The target is a calcineurin-like phosphoesterase domain-containing protein from Acetobacteraceae.

Target sequence: MSENSSFARLIAGRPVRVVGDVHGDIAAFRHATATDRFIVQLGDLVDYGPDSVGALRLMASVIEERRGVFVLGNHDRKLGRALLGRKLRRDPVVEATLAQITRPENADVLDMVVPMLSAAPTWLRLGRRVFVHGAFHTRMLVEDAPGGLDGVTPVLSRAMFGEVVGRTQADGYPERRLNWVDHIPAGYTVYCGHDRRSTDGRPWVKHGRNGGTAVFVDTGAGKGGHLAWIDLPAEDPDTPDYPAPEPYFDHGSPRDSHGAAPQGF

Starting nanobody, numbered sequentially along the chain: QVQLVESGGGLVQAGGSLRLSCAASRSIGFGYFMGWYRQAPGKQRELVADIGYRGSTEYADSVKGRFTIARDNAKNTAYLQMNSLKPEDTAVYYCNAYPVANLRNELWGQGTQVTVSS

Computed backbone of the complex, before any changes:
Amino acid sequence: MSENSSFARLIAGRPVRVVGDVHGDIAAFRHATATDRFIVQLGDLVDYGPDSVGALRLMASVIEERRGVFVLGNHDRKLGRALLGRKLRRDPVVEATLAQITRPENADVLDMVVPMLSAAPTWLRLGRRVFVHGAFHTRMLVEDAPGGLDGVTPVLSRAMFGEVVGRTQADGYPERRLNWVDHIPAGYTVYCGHDRRSTDGRPWVKHGRNGGTAVFVDTGAGKGGHLAWIDLPAEDPDTPDYPAPEPYFDHGSPRDSHGAAPQGF
Amino acid sequence: QVQLVESGGGLVQAGGSLRLSCAASRSIGFGYFMGWYRQAPGKQRELVADIGYRGSTEYADSVKGRFTIARDNAKNTAYLQMNSLKPEDTAVYYCNAYPVANLRNELWGQGTQVTVSS
């Protein structure tokens, strides 16, 4: 697989930090980005937590300093579409973020956020590592990731929302299937957020029937849980990735900082 | 289709200066770095400098302190000020724009010749 020379130059020889959902948990996100590893953030920078604008500003700095990239999450997409004037059902969560980002003191973030979200890929493949917000689809191995702010395809829906079945769980969230894990080929590892499987900062690992692996890195940042990350060795597209080692837990979470732990949901 | 339009090359004596310009035909925004690579005859194309949307820069060691890259986002244009030019700076200079996160949308200009005479 060929890569363009500019991006290959940026990531060559660099170990990677994979960062789960942020949801405005700026204190934890500052700890996660305090690294010399190349950062791959898994989307959902905004909504719910205390500082969505700060999370956007920090991610923009990470990109500008050539220290990382993020894939688009469904909350990031909703914000970007709202700012583009797309017709969306309004909800209080997005309205709170819009109210903050449109304040005059945040003009710098407002000017860059639509370009930043427009440029974010809907998935990223680095060798045998796949990074996606929601869930894997086998077409992500052969298709270029489209931009995420316009259009709806089955693959884009999978990337943004996971494998949903149209039922609502007792907690009010859509029920999600994990059948997609069984379609990951042997030697591939999928890193995803969105589908919160724990809140204690310990990413969850599921092995698929075809020998692939999924790593769920959303542990509830900004929603009363923890921001989690996983540190990986330098990417090698010619060598099968190993199953992820035991995940690093976020020992610098808001519970361990000067800030108070997030309140319960 | 986004096109990169280059200008500013030419012949200059050693110790002289040139300024290269590269304009994108439409906005290429935050997610793109703009810059230059150069290629001398018989050599591989090498990075000269690039600049992010907010002004972060990277330079090849061989040009640090002599070249300055700048970007005007309102005009979708990058500039390379080349001072204290040496004969070894002789090359075709290619404008480049690349999105960090989208590996297939890298853009290249047609190239402009810079020739530095002794």
């Amino acid at each position: 697989m060929s890569e363009n020379s500019s991006f290959a130059r940026l990531i060559a020889g660099r170990p990677v930090r994979v960062v789960g959902d942020v949801h405005g948990d700026i204190a934890a996100f500052r700890h996660a980005t305090a690294t010399d590893r190349f950062i791959v953030q898994l989307g959902d920078l905004v909504d719910y937590g205390p500082d969505s604008v700060g999370a956007l500003r920090l991610m923009a700095s990470v990109i500008e300093e050539r220290r990382g990239v993020f894939v688009l999450g469904n909350h990031d997409r909703k914000l970007g579409r709202a700012l583009l004037g797309r017709k969306l059902r309004r909800d209080p969560v997005v309205e709170a973020t819009l109210a903050q980002i449109t304040r005059p003191e945040n003009a710098d973030v407002l000017d860059m956020v639509v370009p930043m979200l427009s440029a974010a890929p809907t998935w990223l493949r680095l060798g045998r590592r796949v990074f996606v917000h929601g869930a894997f689809h086998t077409r992500m191995l052969v298709e270029d990731a489209p931009g995420g702010l316009d259009g709806v395809t089955p693959v884009l829906s999978r990337a943004m929302f996971g494998e949903v079945v149209g039922r609502t769980q007792a907690d009010g969230y859509p029920e999600r299937r994990l059948n997609w894990v069984d379609h990951i080929p042997a030697g591939y590892t999928v890193y995803c957020g969105h589908d919160r499987r724990s809140t204690d900062g310990r990413p969850w690992v599921k092995h698929g029937r075809n020998g692939g692996t999924a790593v769920f890195v959303d542990t509830g940042a900004g929603k009363g849980g923890h921001l989690a990350w996983i540190d990986l060795p330098a990417e090698d597209p010619d060598t099968p990735d190993y199953p992820a080692p035991e995940p690093y837990f976020d020992h610098g979470s808001p519970r361990d900082s000067h800030g108070a732990a997030p309140q319960g949901f | 289709q986004v096109q990169l339009v280059e200008s500013g090359g030419g012949l200059v004596q050693a110790g002289g200066s040139l300024r290269l310009s590269c304009a994108a035909s439409r906005s290429i925004g935050f997610g793109y770095f703009m810059g230059w690579y150069r290629q001398a005859p018989g050599k591989q194309r090498e990075l000269v400098a690039d600049i992010g949307y907010r002004g972060s820069t990277e330079y090849a060691d061989s040009v640090k302190g002599r070249f300055t890259i700048a970007r005007d986002n309102a005009k979708n244009t990058a500039y390379l000020q080349m001072n204290s030019l040496k004969p070894e700076d002789t090359a075709v200079y290619y404008c480049n724009a690349y999105p960090v996160a989208n590996l297939r949308n890298e853009l290249w200009g047609q190239g402009t010749q810079v020739t530095v005479s002794s």

All structures and outcomes here are computed predictions of the interface, not measurements.

## F30N and Y98V

The binder's F30, in CDR1, rests against target A60, I63, M112 and M116, while Y98, in CDR3, touches target S6 and hydrogen-bonds to R9. With F30N and Y98V in place, the target is predicted to be engaged less well than by the starting design. The pose shifts, N30 finds no lasting partner, and V98 meets target F7. Losing either ring could be responsible.

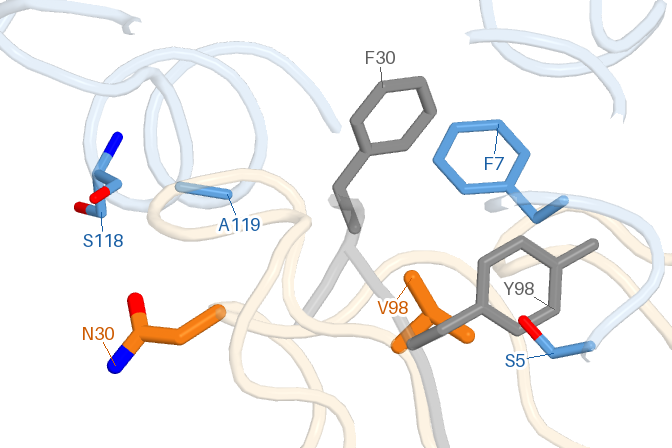
F30N and Y98V near target S5, F7, S118 and A119, with the old binder overlaid on the new pose (old side chains gray, new orange, target blue). These views use one predicted model apiece and draw its polar contacts as dashes; the discussion ignores those that don't recur across predictions.

## F30L and R54N

F30L trims the same ring, and R54N replaces a CDR2 residue that contacts target E64, partly through a backbone hydrogen bond. Predicted affinity turns out lower. N54 preserves those contacts, but L30 reaches only target M112, so reduced hydrophobic coverage may contribute.

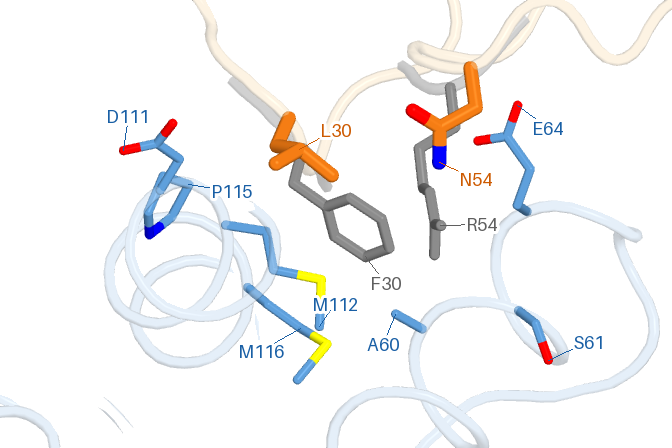
F30L and R54N near target A60, E64, M112 and M116.

## G31A, F33K and Y53K

In CDR1, G31 grazes target A119 and F33 lies against E64 and R66; in CDR2, Y53 has a backbone hydrogen bond to target E64. Due to G31A, F33K and Y53K, the modelled interaction is severely undermined. No reliable pose emerges, though a lysine replacing F33 could plausibly repel target R66.

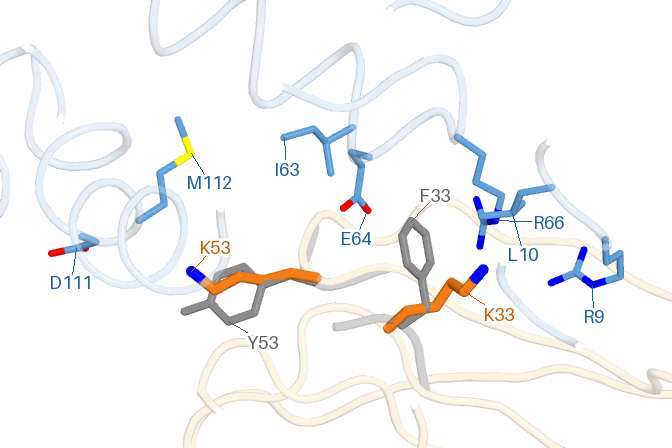
Y53K and F33K overlaid on the earlier pose, near target R9, I63, E64 and R66.

## D50N, E58S and Y98N

CDR2's D50 and E58 both form salt bridges with target R9 and R66, and Y98 contacts target S6 and R9. In silico, the affinity of the D50N, E58S, Y98N variant declines sharply. The complex cannot be placed with confidence. Removing both acids probably leaves the target's arginines without a countercharge.

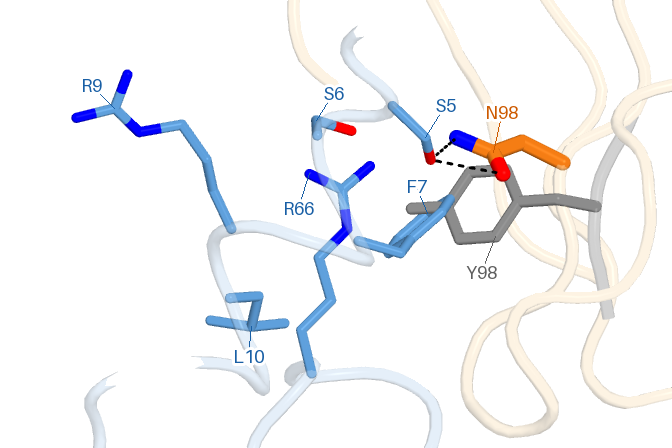
Y98N near target S6, F7, R9 and R66.

## E58N and A101G

E58N removes just one of those acids, while A101G takes away a CDR3 methyl group resting on target V69 and P121. With these swaps, the target is predicted to be engaged far better, and both are carried forward. N58 and G101 touch the target only lightly, but the binder's V100 gains contact with target V69, and L103 with A8. Glycine may let CDR3 settle differently, though neither swap is tested alone.

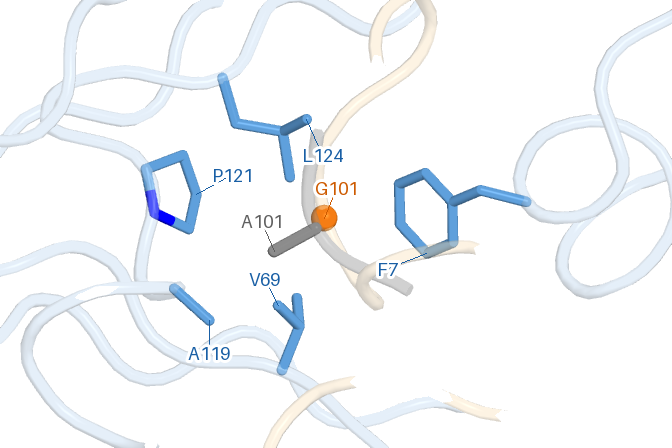
A101G near target F7, V69, P121 and L124.

## F30E, L103P and E106D

F30 covers its hydrophobic patch. In CDR3, L103 touches target S2, F7 and A8, and E106 hydrogen-bonds to S6. Following F30E, L103P and E106D, computed affinity falls below that of the best design so far. E30 meets only target P115, P103 retains only F7, and the shorter D106 keeps the hydrogen bonds. Thinner nonpolar contact is a possible cause.

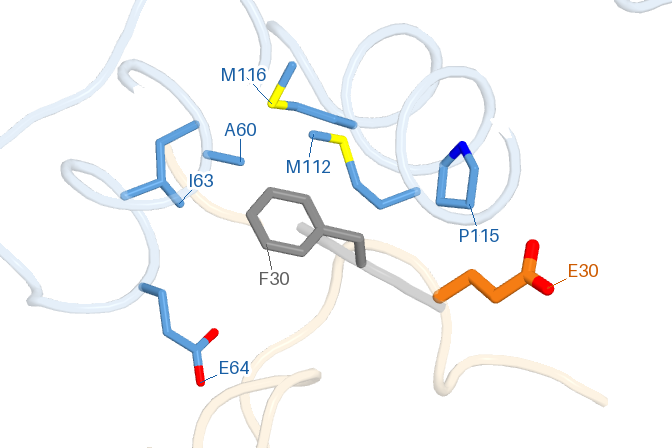
F30E near target A60, I63, M112, P115 and M116.

## F33T, D50G and N58R

Binder residues F33, D50 and N58 all adjoin target R66, with D50 supplying a salt bridge. Due to F33T, D50G and N58R, the predicted interaction is greatly weakened. The pose moves, and although T33 hydrogen-bonds to target R66, the salt bridge is gone and R58 approaches target R14. Trading charge attraction for repulsion probably hurts.

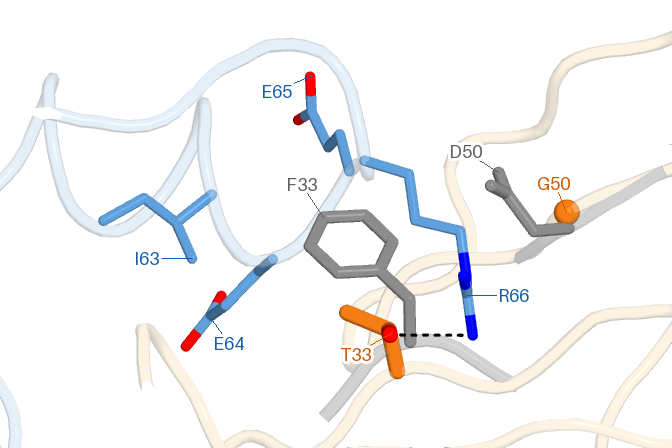
F33T and D50G near target I63, E64 and R66, with the old binder overlaid on the new pose.

## F30E, P99A and N105L

F30E again replaces the CDR1 ring. In CDR3, P99 only brushes target F7, and N105 has no regular partner. In silico, the F30E, P99A, N105L variant's affinity improves, making it the best design so far. A99 and L105 both settle against target A119, and the binder's V100 reaches target L10. These nonpolar gains may matter more than E30, which touches only target M112.

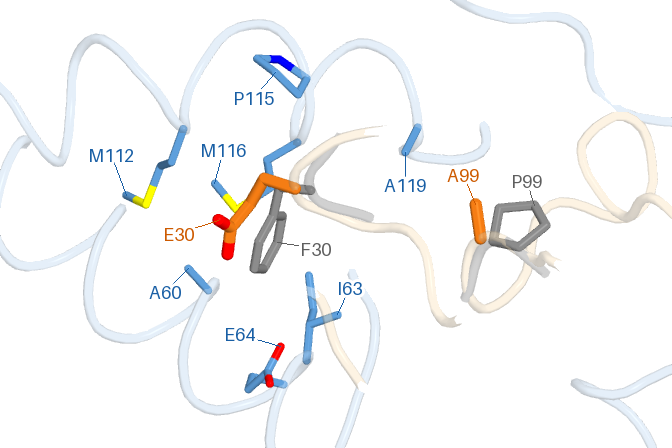
F30E and P99A near target I63, M112, M116 and A119.

## A99H, G101D, L105Y and E106Y

In CDR3, A99 and L105 flank target A119, G101 skims F7, V69, P121 and L124, and E106 hydrogen-bonds to S6. With A99H, G101D, L105Y and E106Y in place, predicted engagement is far worse. No trustworthy pose is found. Larger side chains may crowd the loop, and aspartate is a poor chemical match for G101's nonpolar surroundings.

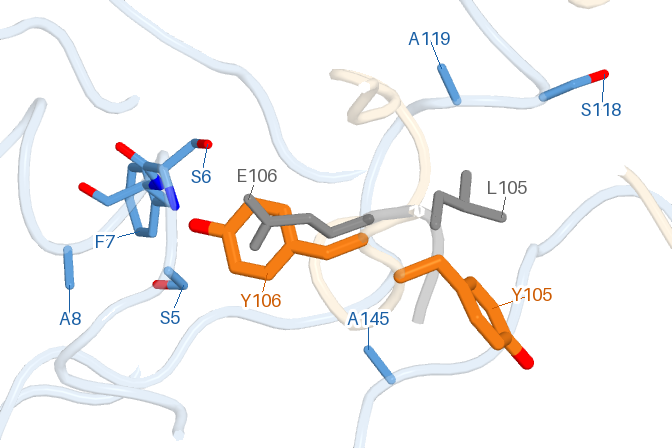
E106Y and L105Y overlaid on the earlier pose, near target S5, S6, S118 and A119.

## F33P and V100I

F33 now spans target I63, E64 and R66, while V100 nestles against F7, L10 and V69. Predicted affinity following F33P and V100I turns out much lower. The binder shifts, P33 keeps only target R66, and I100 leaves its patch, just reaching target S118. Proline may distort CDR1 as well as remove the ring.

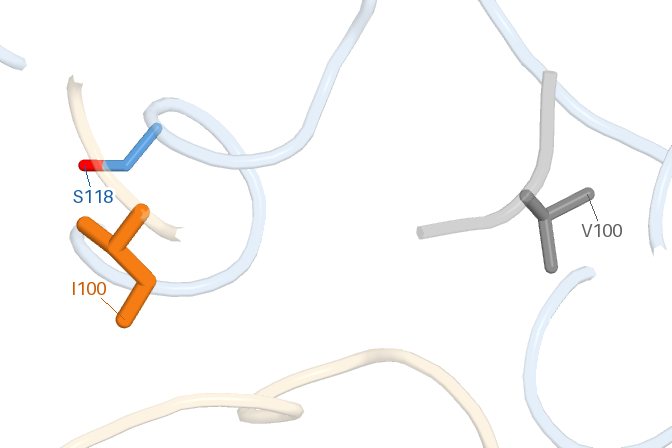
V100I near target S118, with the old binder overlaid on the new pose.

## I28L, Y32R, V100I and L103P

In CDR1, I28 makes no persistent contact and Y32 grazes target A119. V100 occupies its nonpolar patch, and L103 now only skims target S2, S5 and D144. Due to I28L, Y32R, V100I and L103P, the modelled interaction is reinforced, and all four are kept. I100 stays against target F7, L10 and V69, pointing to F33P as the likelier problem in the previous variant. L28, R32 and P103 add little contact and hydrogen bonds to target S6 are lost, so the contacts do not readily explain the gain.

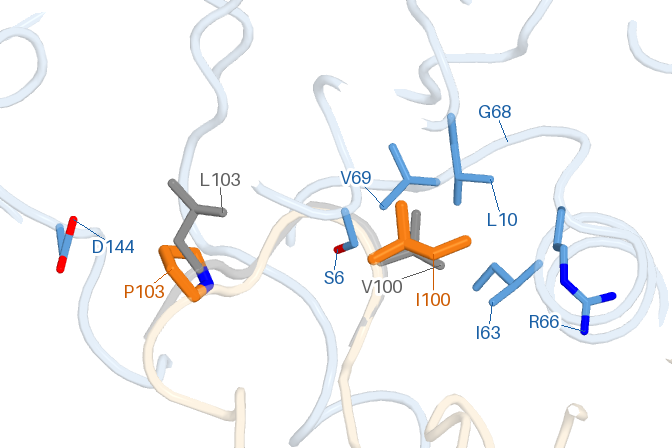
V100I and L103P near target L10, I63, V69 and D144.

## N58L, Y98E and G101S

N58 leans on target R66, Y98 rests on S6, and G101 lies lightly by S6, F7, P121 and L124. In silico, the N58L, Y98E, G101S variant's affinity drops far below that of the best design so far. L58 keeps its contact and E98 hydrogen-bonds to target S5 and S6, but the binder's S56 loses a hydrogen bond to target E64. S101 brings a hydroxyl against target F7, V69 and L124, where shedding water may be costly.

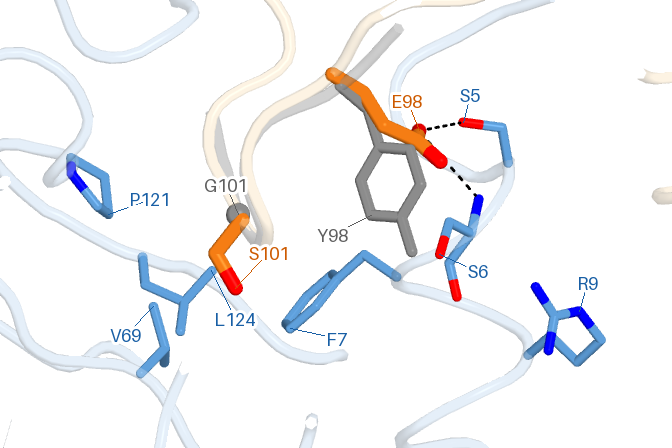
G101S and Y98E near target S5, S6, F7, V69 and L124.

## E30F and G101A

E30 touches target M112 and M116 but sits near the like-charged E64, while G101 makes only glancing contacts. With E30F and G101A restoring the original residues, the target is predicted to be engaged about as well as before, and neither swap is kept. F30 regains its patch and A101 meets target F7, V69 and L124, but the binder's A99 loses target A119. The effects may cancel, or both may be small.

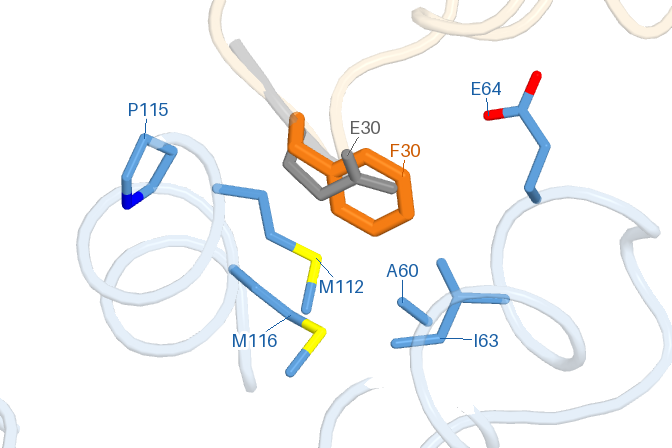
E30F near target A60, I63, E64, M112 and M116.

## G101F and P103Y

G101 has no side chain to bury, and P103 merely brushes target D144. Following G101F and P103Y, computed affinity turns out far lower. F101 reaches widely, including target I63, V69, F70 and P121, and Y103 meets S5 and F7. However, the binder's E30 loses target M116 and F33 loses I63, suggesting that the added bulk displaces CDR1.

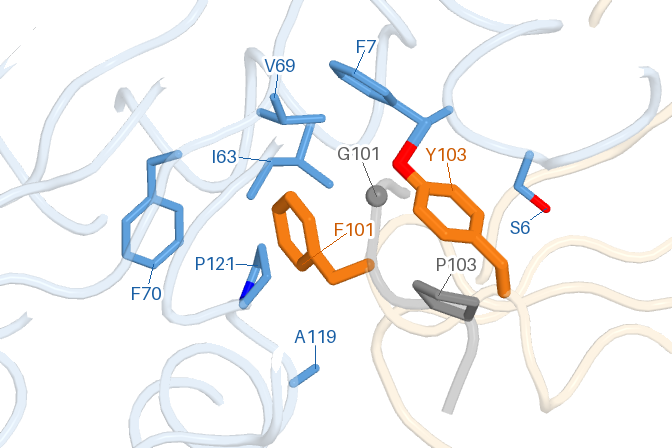
G101F and P103Y near target F7, I63, V69, F70 and P121.

## The resulting design

The best design overall carries I28L, F30E, Y32R, E58N, P99A, V100I, A101G, L103P and N105L. Its interface is confidently modelled, and it is predicted to bind far better than the start.

Final sequence: QVQLVESGGGLVQAGGSLRLSCAASRSLGEGRFMGWYRQAPGKQRELVADIGYRGSTNYADSVKGRFTIARDNAKNTAYLQMNSLKPEDTAVYYCNAYAIGNPRLELWGQGTQVTVSS

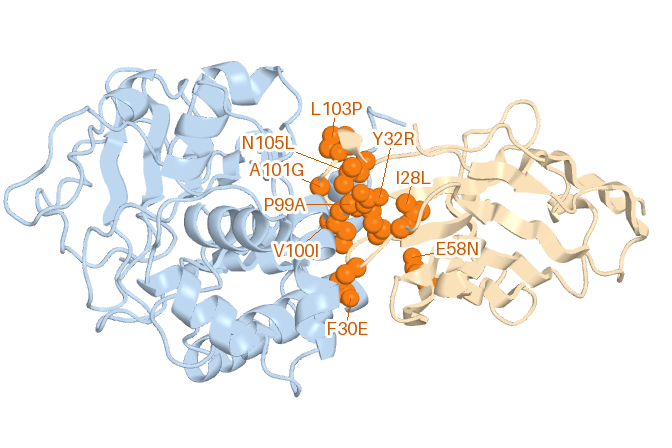
The final complex, with the target pale blue, the binder pale orange and the changed side chains as orange spheres.

## What this target wants

The predictions favor a binder that holds target E64 and R66 with an aromatic F33, an acidic D50 and hydrogen bonds from residues 53 to 56, mostly involving backbone. Position 58 can give up its acid. Every variant replacing F33, D50 or Y98 fares worse, although always alongside other swaps.

In CDR3, the predictions favor Y98 against target S6, valine or isoleucine at 100 against target F7, L10 and V69, and nonpolar A99 and L105 beside target A119. Position 101 appears to need glycine or alanine, while position 30 can accommodate phenylalanine or glutamate, depending on the other swaps.

The changes to avoid, by these predictions, are polar or bulky side chains at 101, lysine or proline at 33, and arginine at 58 near target R14. Extra contacts alone do not ensure higher predicted affinity.